# Shaping a minibinder for an IMD domain-containing protein

The target, a bilaterian IMD domain-containing protein: METSIDKESGALGGLFQQIITDMKNGMPLWEDLITKATKLHSSLKATILAVTAYLEAFQKIADSATNTRGKTPNRTI

The starting minibinder, 92 residues long: SKMIKELLKLQKKLLKLYKEDLKLLRELIKKVDIAIKQRKKVRKKVGGDFKDQLKREQKTLEKFKKNLEKGEKRFEKFIKDAEADIAATEAN

Predicted structure:
Amino acid sequence: METSIDKESGALGGLFQQIITDMKNGMPLWEDLITKATKLHSSLKATILAVTAYLEAFQKIADSATNTRGKTPNRTI
Amino acid sequence: SKMIKELLKLQKKLLKLYKEDLKLLRELIKKVDIAIKQRKKVRKKVGGDFKDQLKREQKTLEKFKKNLEKGEKRFEKFIKDAEADIAATEAN
């Protein structure tokens, strides 16, 4: 009466091992995703700095063209 | 288990990065929007080649803003999905 349980127990053991293997294979994918997300974060910060600098430089040109108000230009330092 | 704890740690780190990126995108969108409005004002006060340059710059910034807004929507979805992933992992 317990022979059928032994056979099902072996099949369940095989299934459990497959699940464990799939989780181990998935961890490198998650680690790679973190690496890419970290690089994306750094690239976004660099992009923000570059765009900010570009917009500030263009704003100086725009301010100069609209008037000669004696306001101190932004810092050149 | 040990593996589940490690996966959860990675998922939480990913969520934190997405939230920081969403904040950065929103800050950039605000800066670009201000620049667009300023170009519109200056354009009314100038002429010639400089006015034409301002029109081109405004169009470039508007396109860039639309792309940033698409990115904002993507990160909002990334965050929701990451929160769901964490909840599912914690349930195990």

The site is a helical surface running from target M23 to R69. The binder lays its first helix along it, with support from its second. All structures and binding outcomes here are computed, and none has been measured.

## From the target's W30 to I61

Are Q to S at position 11 and F to A at position 50 together good or bad for predicted binding? Very bad. Binder Q11 rests on target W30, and binder F50 on target I61. With both shortened, no reliable pose emerges, and neither mutation can be blamed alone.

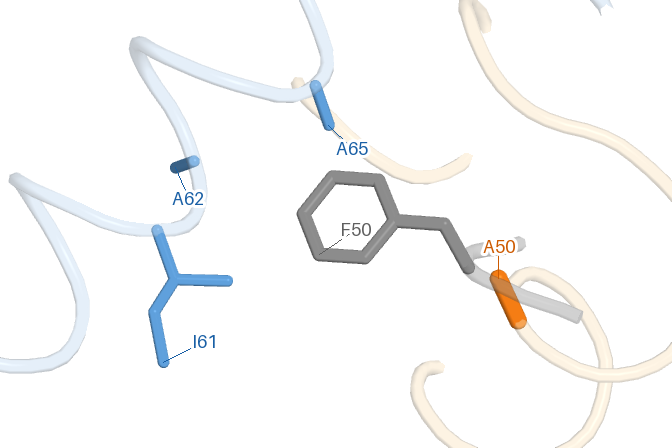
F to A at position 50 near target I61, A62 and A65, with the old side chain gray, the new orange and the target blue. These views use one predicted model apiece and draw its polar contacts as dashes; a bond that most other predictions lack is treated as absent in the text.

Does L to M at position 14 send predicted binding up, down or nowhere? Down. Methionine keeps leucine's contacts with target W30, L33 and I34, but binder L7 loses target M27. The longer side chain may seat the helix less well.

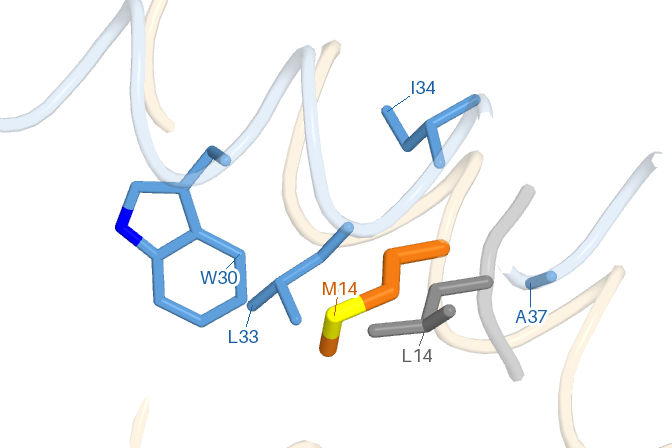
L to M at position 14 near target W30, L33, I34 and A37.

Is K to F at position 31 expected to undermine the running best? Yes. The ring packs against target I48 and L55 but gives up lysine's hydrogen bond to target T52. Binder E57 also loses its bond to target Y54, so the new packing may not repay the polar losses.

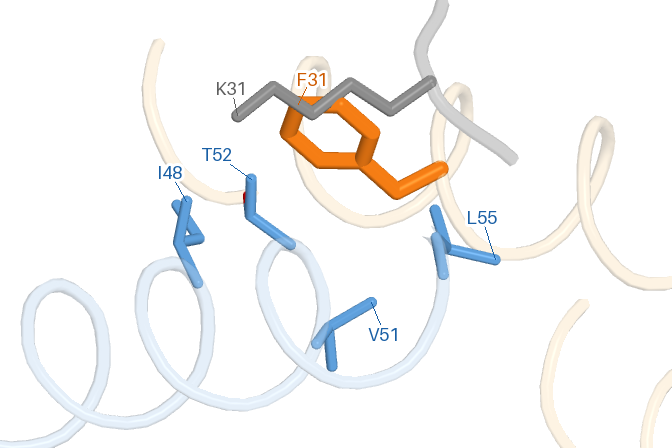
K to F at position 31 near target I48, V51, T52 and L55.

Does R to H at position 39 disrupt the modelled association? No, it promotes it, and this becomes the running best. Arginine only packs against target F58. Histidine keeps that contact and both touches and hydrogen-bonds to target Y54, suggesting that a compact polar ring suits these aromatic neighbours.

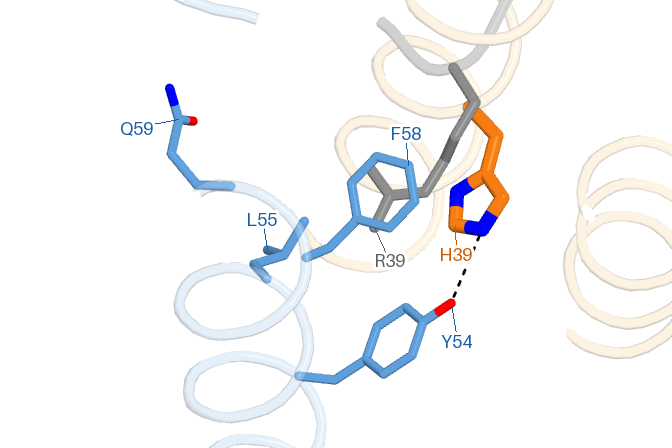
R to H at position 39 near target Y54, L55, F58 and Q59.

## Around the target's I34 and H41

Are L to N at position 10 and L to F at position 17 good or bad for predicted binding? Very bad. Binder L10 spans target M27, W30, E31 and I34, while polar asparagine retains only W30. Binder F17 trades target I34 for T38. Uncovering this largely hydrophobic patch is a plausible cause, though the effects cannot be separated.

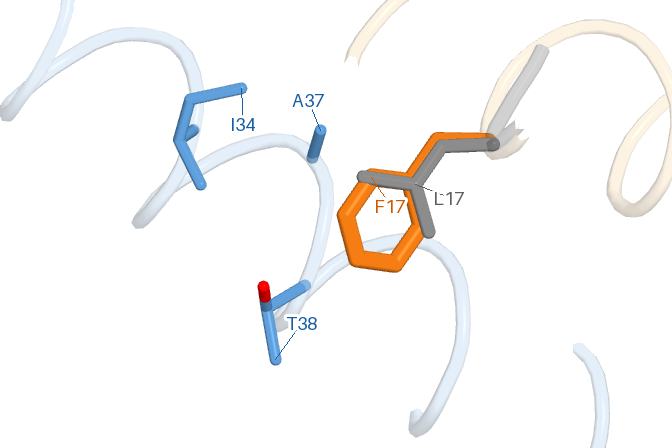
L to F at position 17 near target I34, A37 and T38, with the old binder overlaid on the new pose.

Which way does predicted binding move with L to G at position 17 and K to G at position 31? Sharply down. Position 17 lets go of target I34 and A37, and position 31 leaves target I48, merely grazing V51 and L55. Glycine also tends to destabilize helices, which may add to the cost.

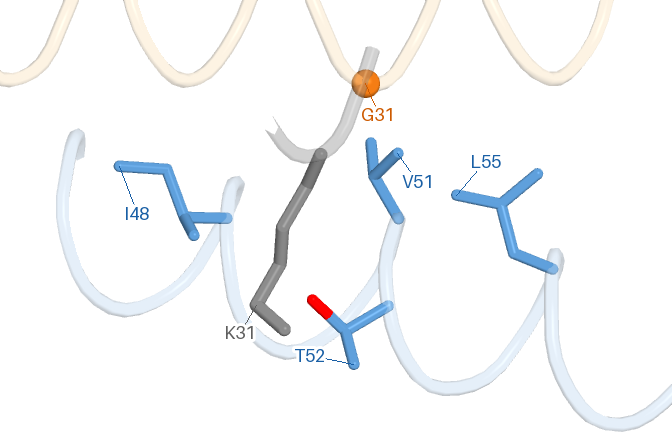
K to G at position 31 near target I48, V51, T52 and L55.

Do K to T at position 13 and Y to G at position 18 undermine the running best in the model? Yes. Threonine still meets target I34, but glycine loses tyrosine's contact with target A37. That makes position 18 the likelier culprit, although neither mutation is tried alone.

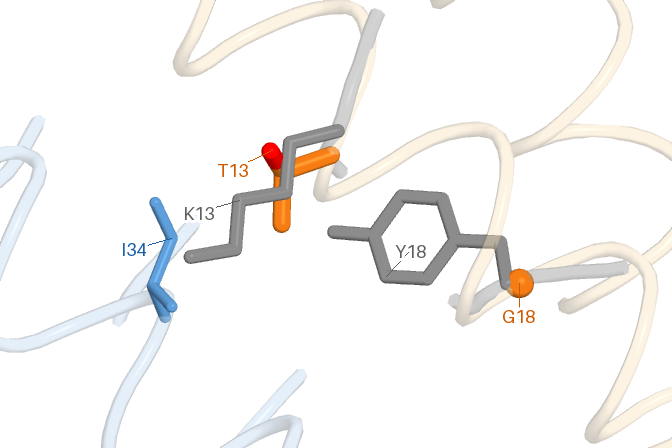
K to T at position 13 and Y to G at position 18, with target I34 and the old binder overlaid on the new pose.

Is L to F at position 24 predicted to disrupt association? Yes. The ring keeps leucine's contacts with target H41, L44 and I48 and adds K45. However, binder L17 loses target I34 and binder Y18 loses target A37, so the bulk may shift the helix.

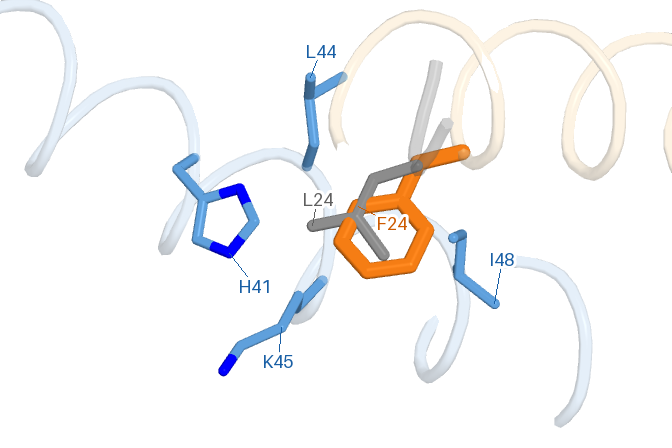
L to F at position 24 near target H41, L44, K45 and I48.

Is L to H at position 14 good or bad for expected binding? Bad. Of leucine's partners, target W30, L33 and I34, histidine keeps only I34, and binder L10 and K13 both lose that residue. A bulky polar ring seems to fit poorly here.

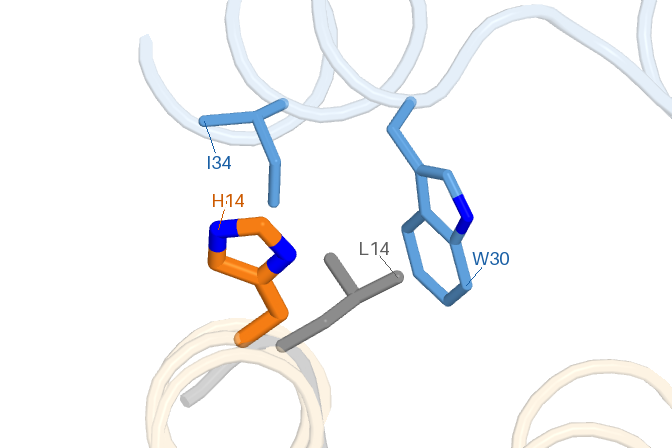
L to H at position 14 near target W30 and I34, with the old binder overlaid on the new pose.

Up, down or flat: what does L to A at position 17 do to predicted binding? Roughly flat, and the running best stands. Leucine's packing on target I34 and A37 dwindles to a brush with A37, so it appears dispensable. The earlier paired failures therefore probably involve more than losing this leucine.

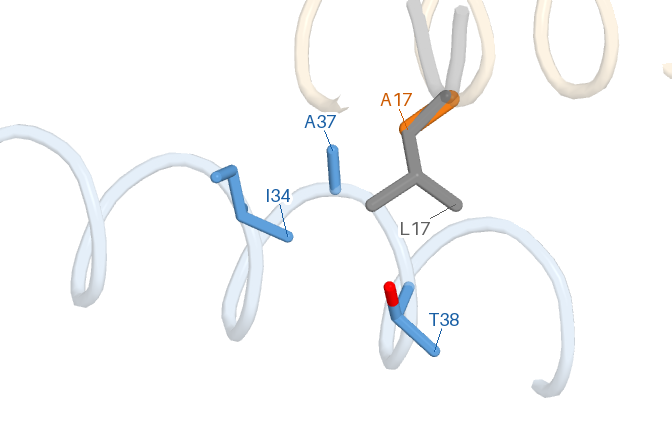
L to A at position 17 near target I34, A37 and T38.

Is L to A at position 14 expected to undermine the running best? No, it builds on it and is carried forward. Alanine gives up target L33 and I34 but keeps W30. Binder Y18 now packs on target L33 and hydrogen-bonds to its backbone, while binder F78 reaches target W30. A small residue apparently makes room for these aromatics in a way that leucine, methionine and histidine do not.

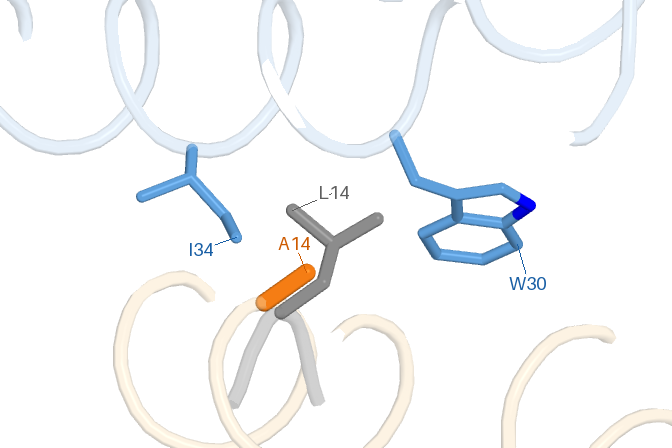
L to A at position 14 near target W30 and I34, with the old binder overlaid on the new pose.

## The flanks at the target's M23 and F58

Does M to L at position 3 disrupt the modelled association? No, it is essentially unaffected, and methionine stays. Contact moves from target M27 to M23 and K24, suggesting that either hydrophobic residue serves at this edge.

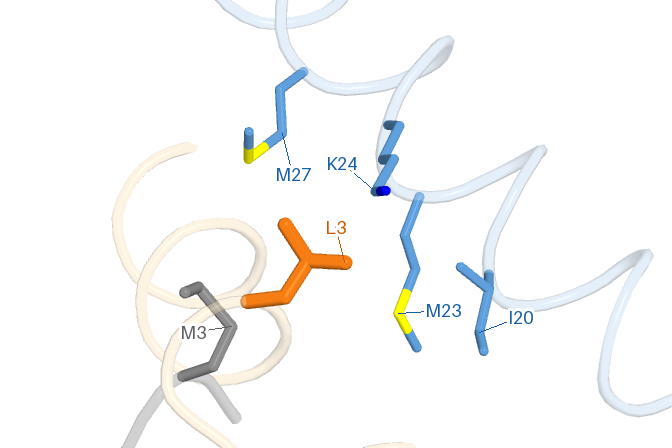
M to L at position 3 near target I20, M23, K24 and M27.

Are Q to K at position 38 and L to V at position 54 good or bad for predicted binding? Good, and both join the running best. Glutamine touches only target F58, whereas lysine's long chain also lies against target L55 and its amine hydrogen-bonds to Q59. Valine keeps leucine's contact with F58, and binder K31 regains its bond to target T52. Lysine offers the more visible explanation, but the credit belongs to the pair.

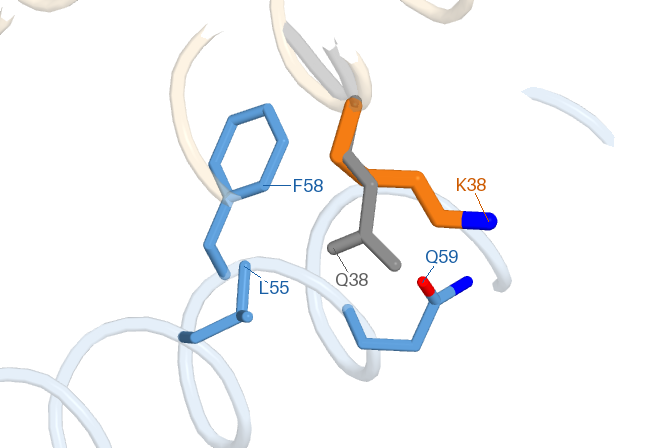
Q to K at position 38 near target L55, F58 and Q59, with the old binder overlaid on the new pose.

Where does predicted binding go with M to L at position 3 and L to Y at position 25? Down. Binder L3 adds target I20 to M23 and K24. Tyrosine packs on target L40 and L44, where leucine only grazed L44, but binder Y18 loses its hold on target L33. Since the position 3 mutation was neutral earlier, the bulky tyrosine is the likelier cause.

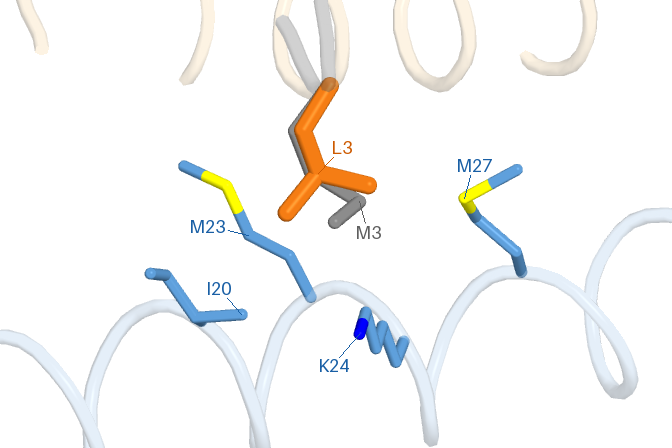
M to L at position 3 near target I20, M23, K24 and M27.

## The middle, from the target's L40 to T52

Does D to I at position 21 undermine the running best in the model? Yes. Isoleucine keeps aspartate's contacts with target L40, H41 and L44 and adds A37. Yet binder Y18 loses both target A37 and its bond to the L33 backbone. The branched side chain may disturb that arrangement, and it cannot offer H41 a polar partner.

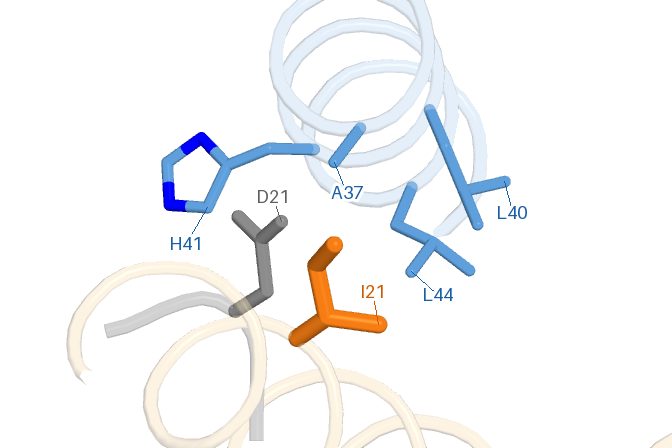
D to I at position 21 near target A37, L40, H41 and L44.

Are D to I at position 21 and E to P at position 57 predicted to disrupt association? Yes. Isoleucine again adds target A37 while binder Y18 loses its hydrogen bond. Proline, a helix breaker, forfeits glutamate's bond to target Y54. Isoleucine is unfavorable alone, so proline's share is unclear.

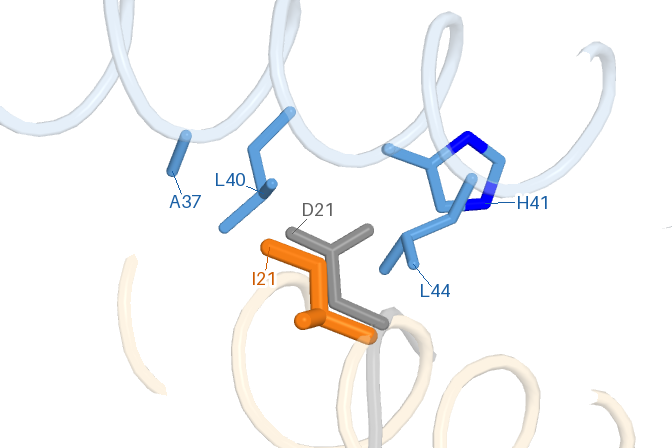
D to I at position 21 near target A37, L40, H41 and L44.

Are K to Y at position 31 and K to R at position 45 good or bad for predicted binding? Neither, so the running best stands. Tyrosine packs on target I48 and T52 without lysine's bond to T52. Arginine keeps target T66 but loses the backbone hydrogen bond involving target R69. Meanwhile, binder L25 gains target L44 and binder A35 gains target L55. The contacts do not settle why this pair is tolerated when phenylalanine at position 31 is not.

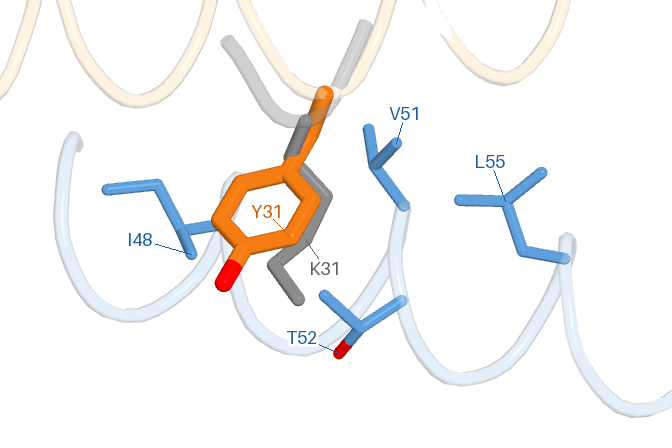
K to Y at position 31 near target I48, V51, T52 and L55.

## What the target wants

The best design overall: SKMIKELLKLQKKALKLYKEDLKLLRELIKKVDIAIKKHKKVRKKVGGDFKDQVKREQKTLEKFKKNLEKGEKRFEKFIKDAEADIAATEAN

It carries L to A at position 14, Q to K at position 38, R to H at position 39 and L to V at position 54. Its interface is confidently modelled, and its predicted binding is far better than the starting design's.

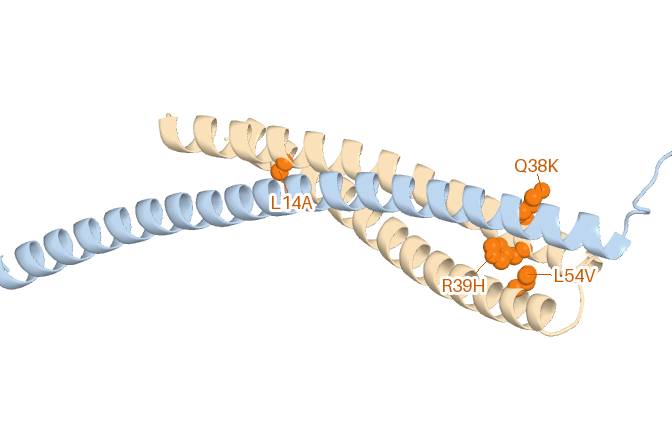
The final complex, with the target pale blue, the binder pale orange and the side chains that differ from the start as orange spheres.

Around target W30, L33 and I34, the predictions favor hydrophobic cover from binder L7 and L10, with a small residue at position 14 leaving room for binder Y18 and F78. In the middle, they favor aspartate at position 21 beside target H41, leucine at position 24, and lysine at position 31 near target T52. Around target Y54, F58 and Q59, they favor side chains that combine packing with hydrogen bonding, namely binder H39 and K38, the latter tested only alongside V54. Binder E57 and F50 support that end, though neither is tested alone.

Positions 3 and 17 tolerate leucine and alanine, respectively. The predictions disfavor bulk at positions 14, 24 and probably 25, isoleucine at 21, phenylalanine at 31, and every combination tried that puts glycine or proline in a helix. Extra contacts at one position often fail to help when neighbouring residues lose theirs.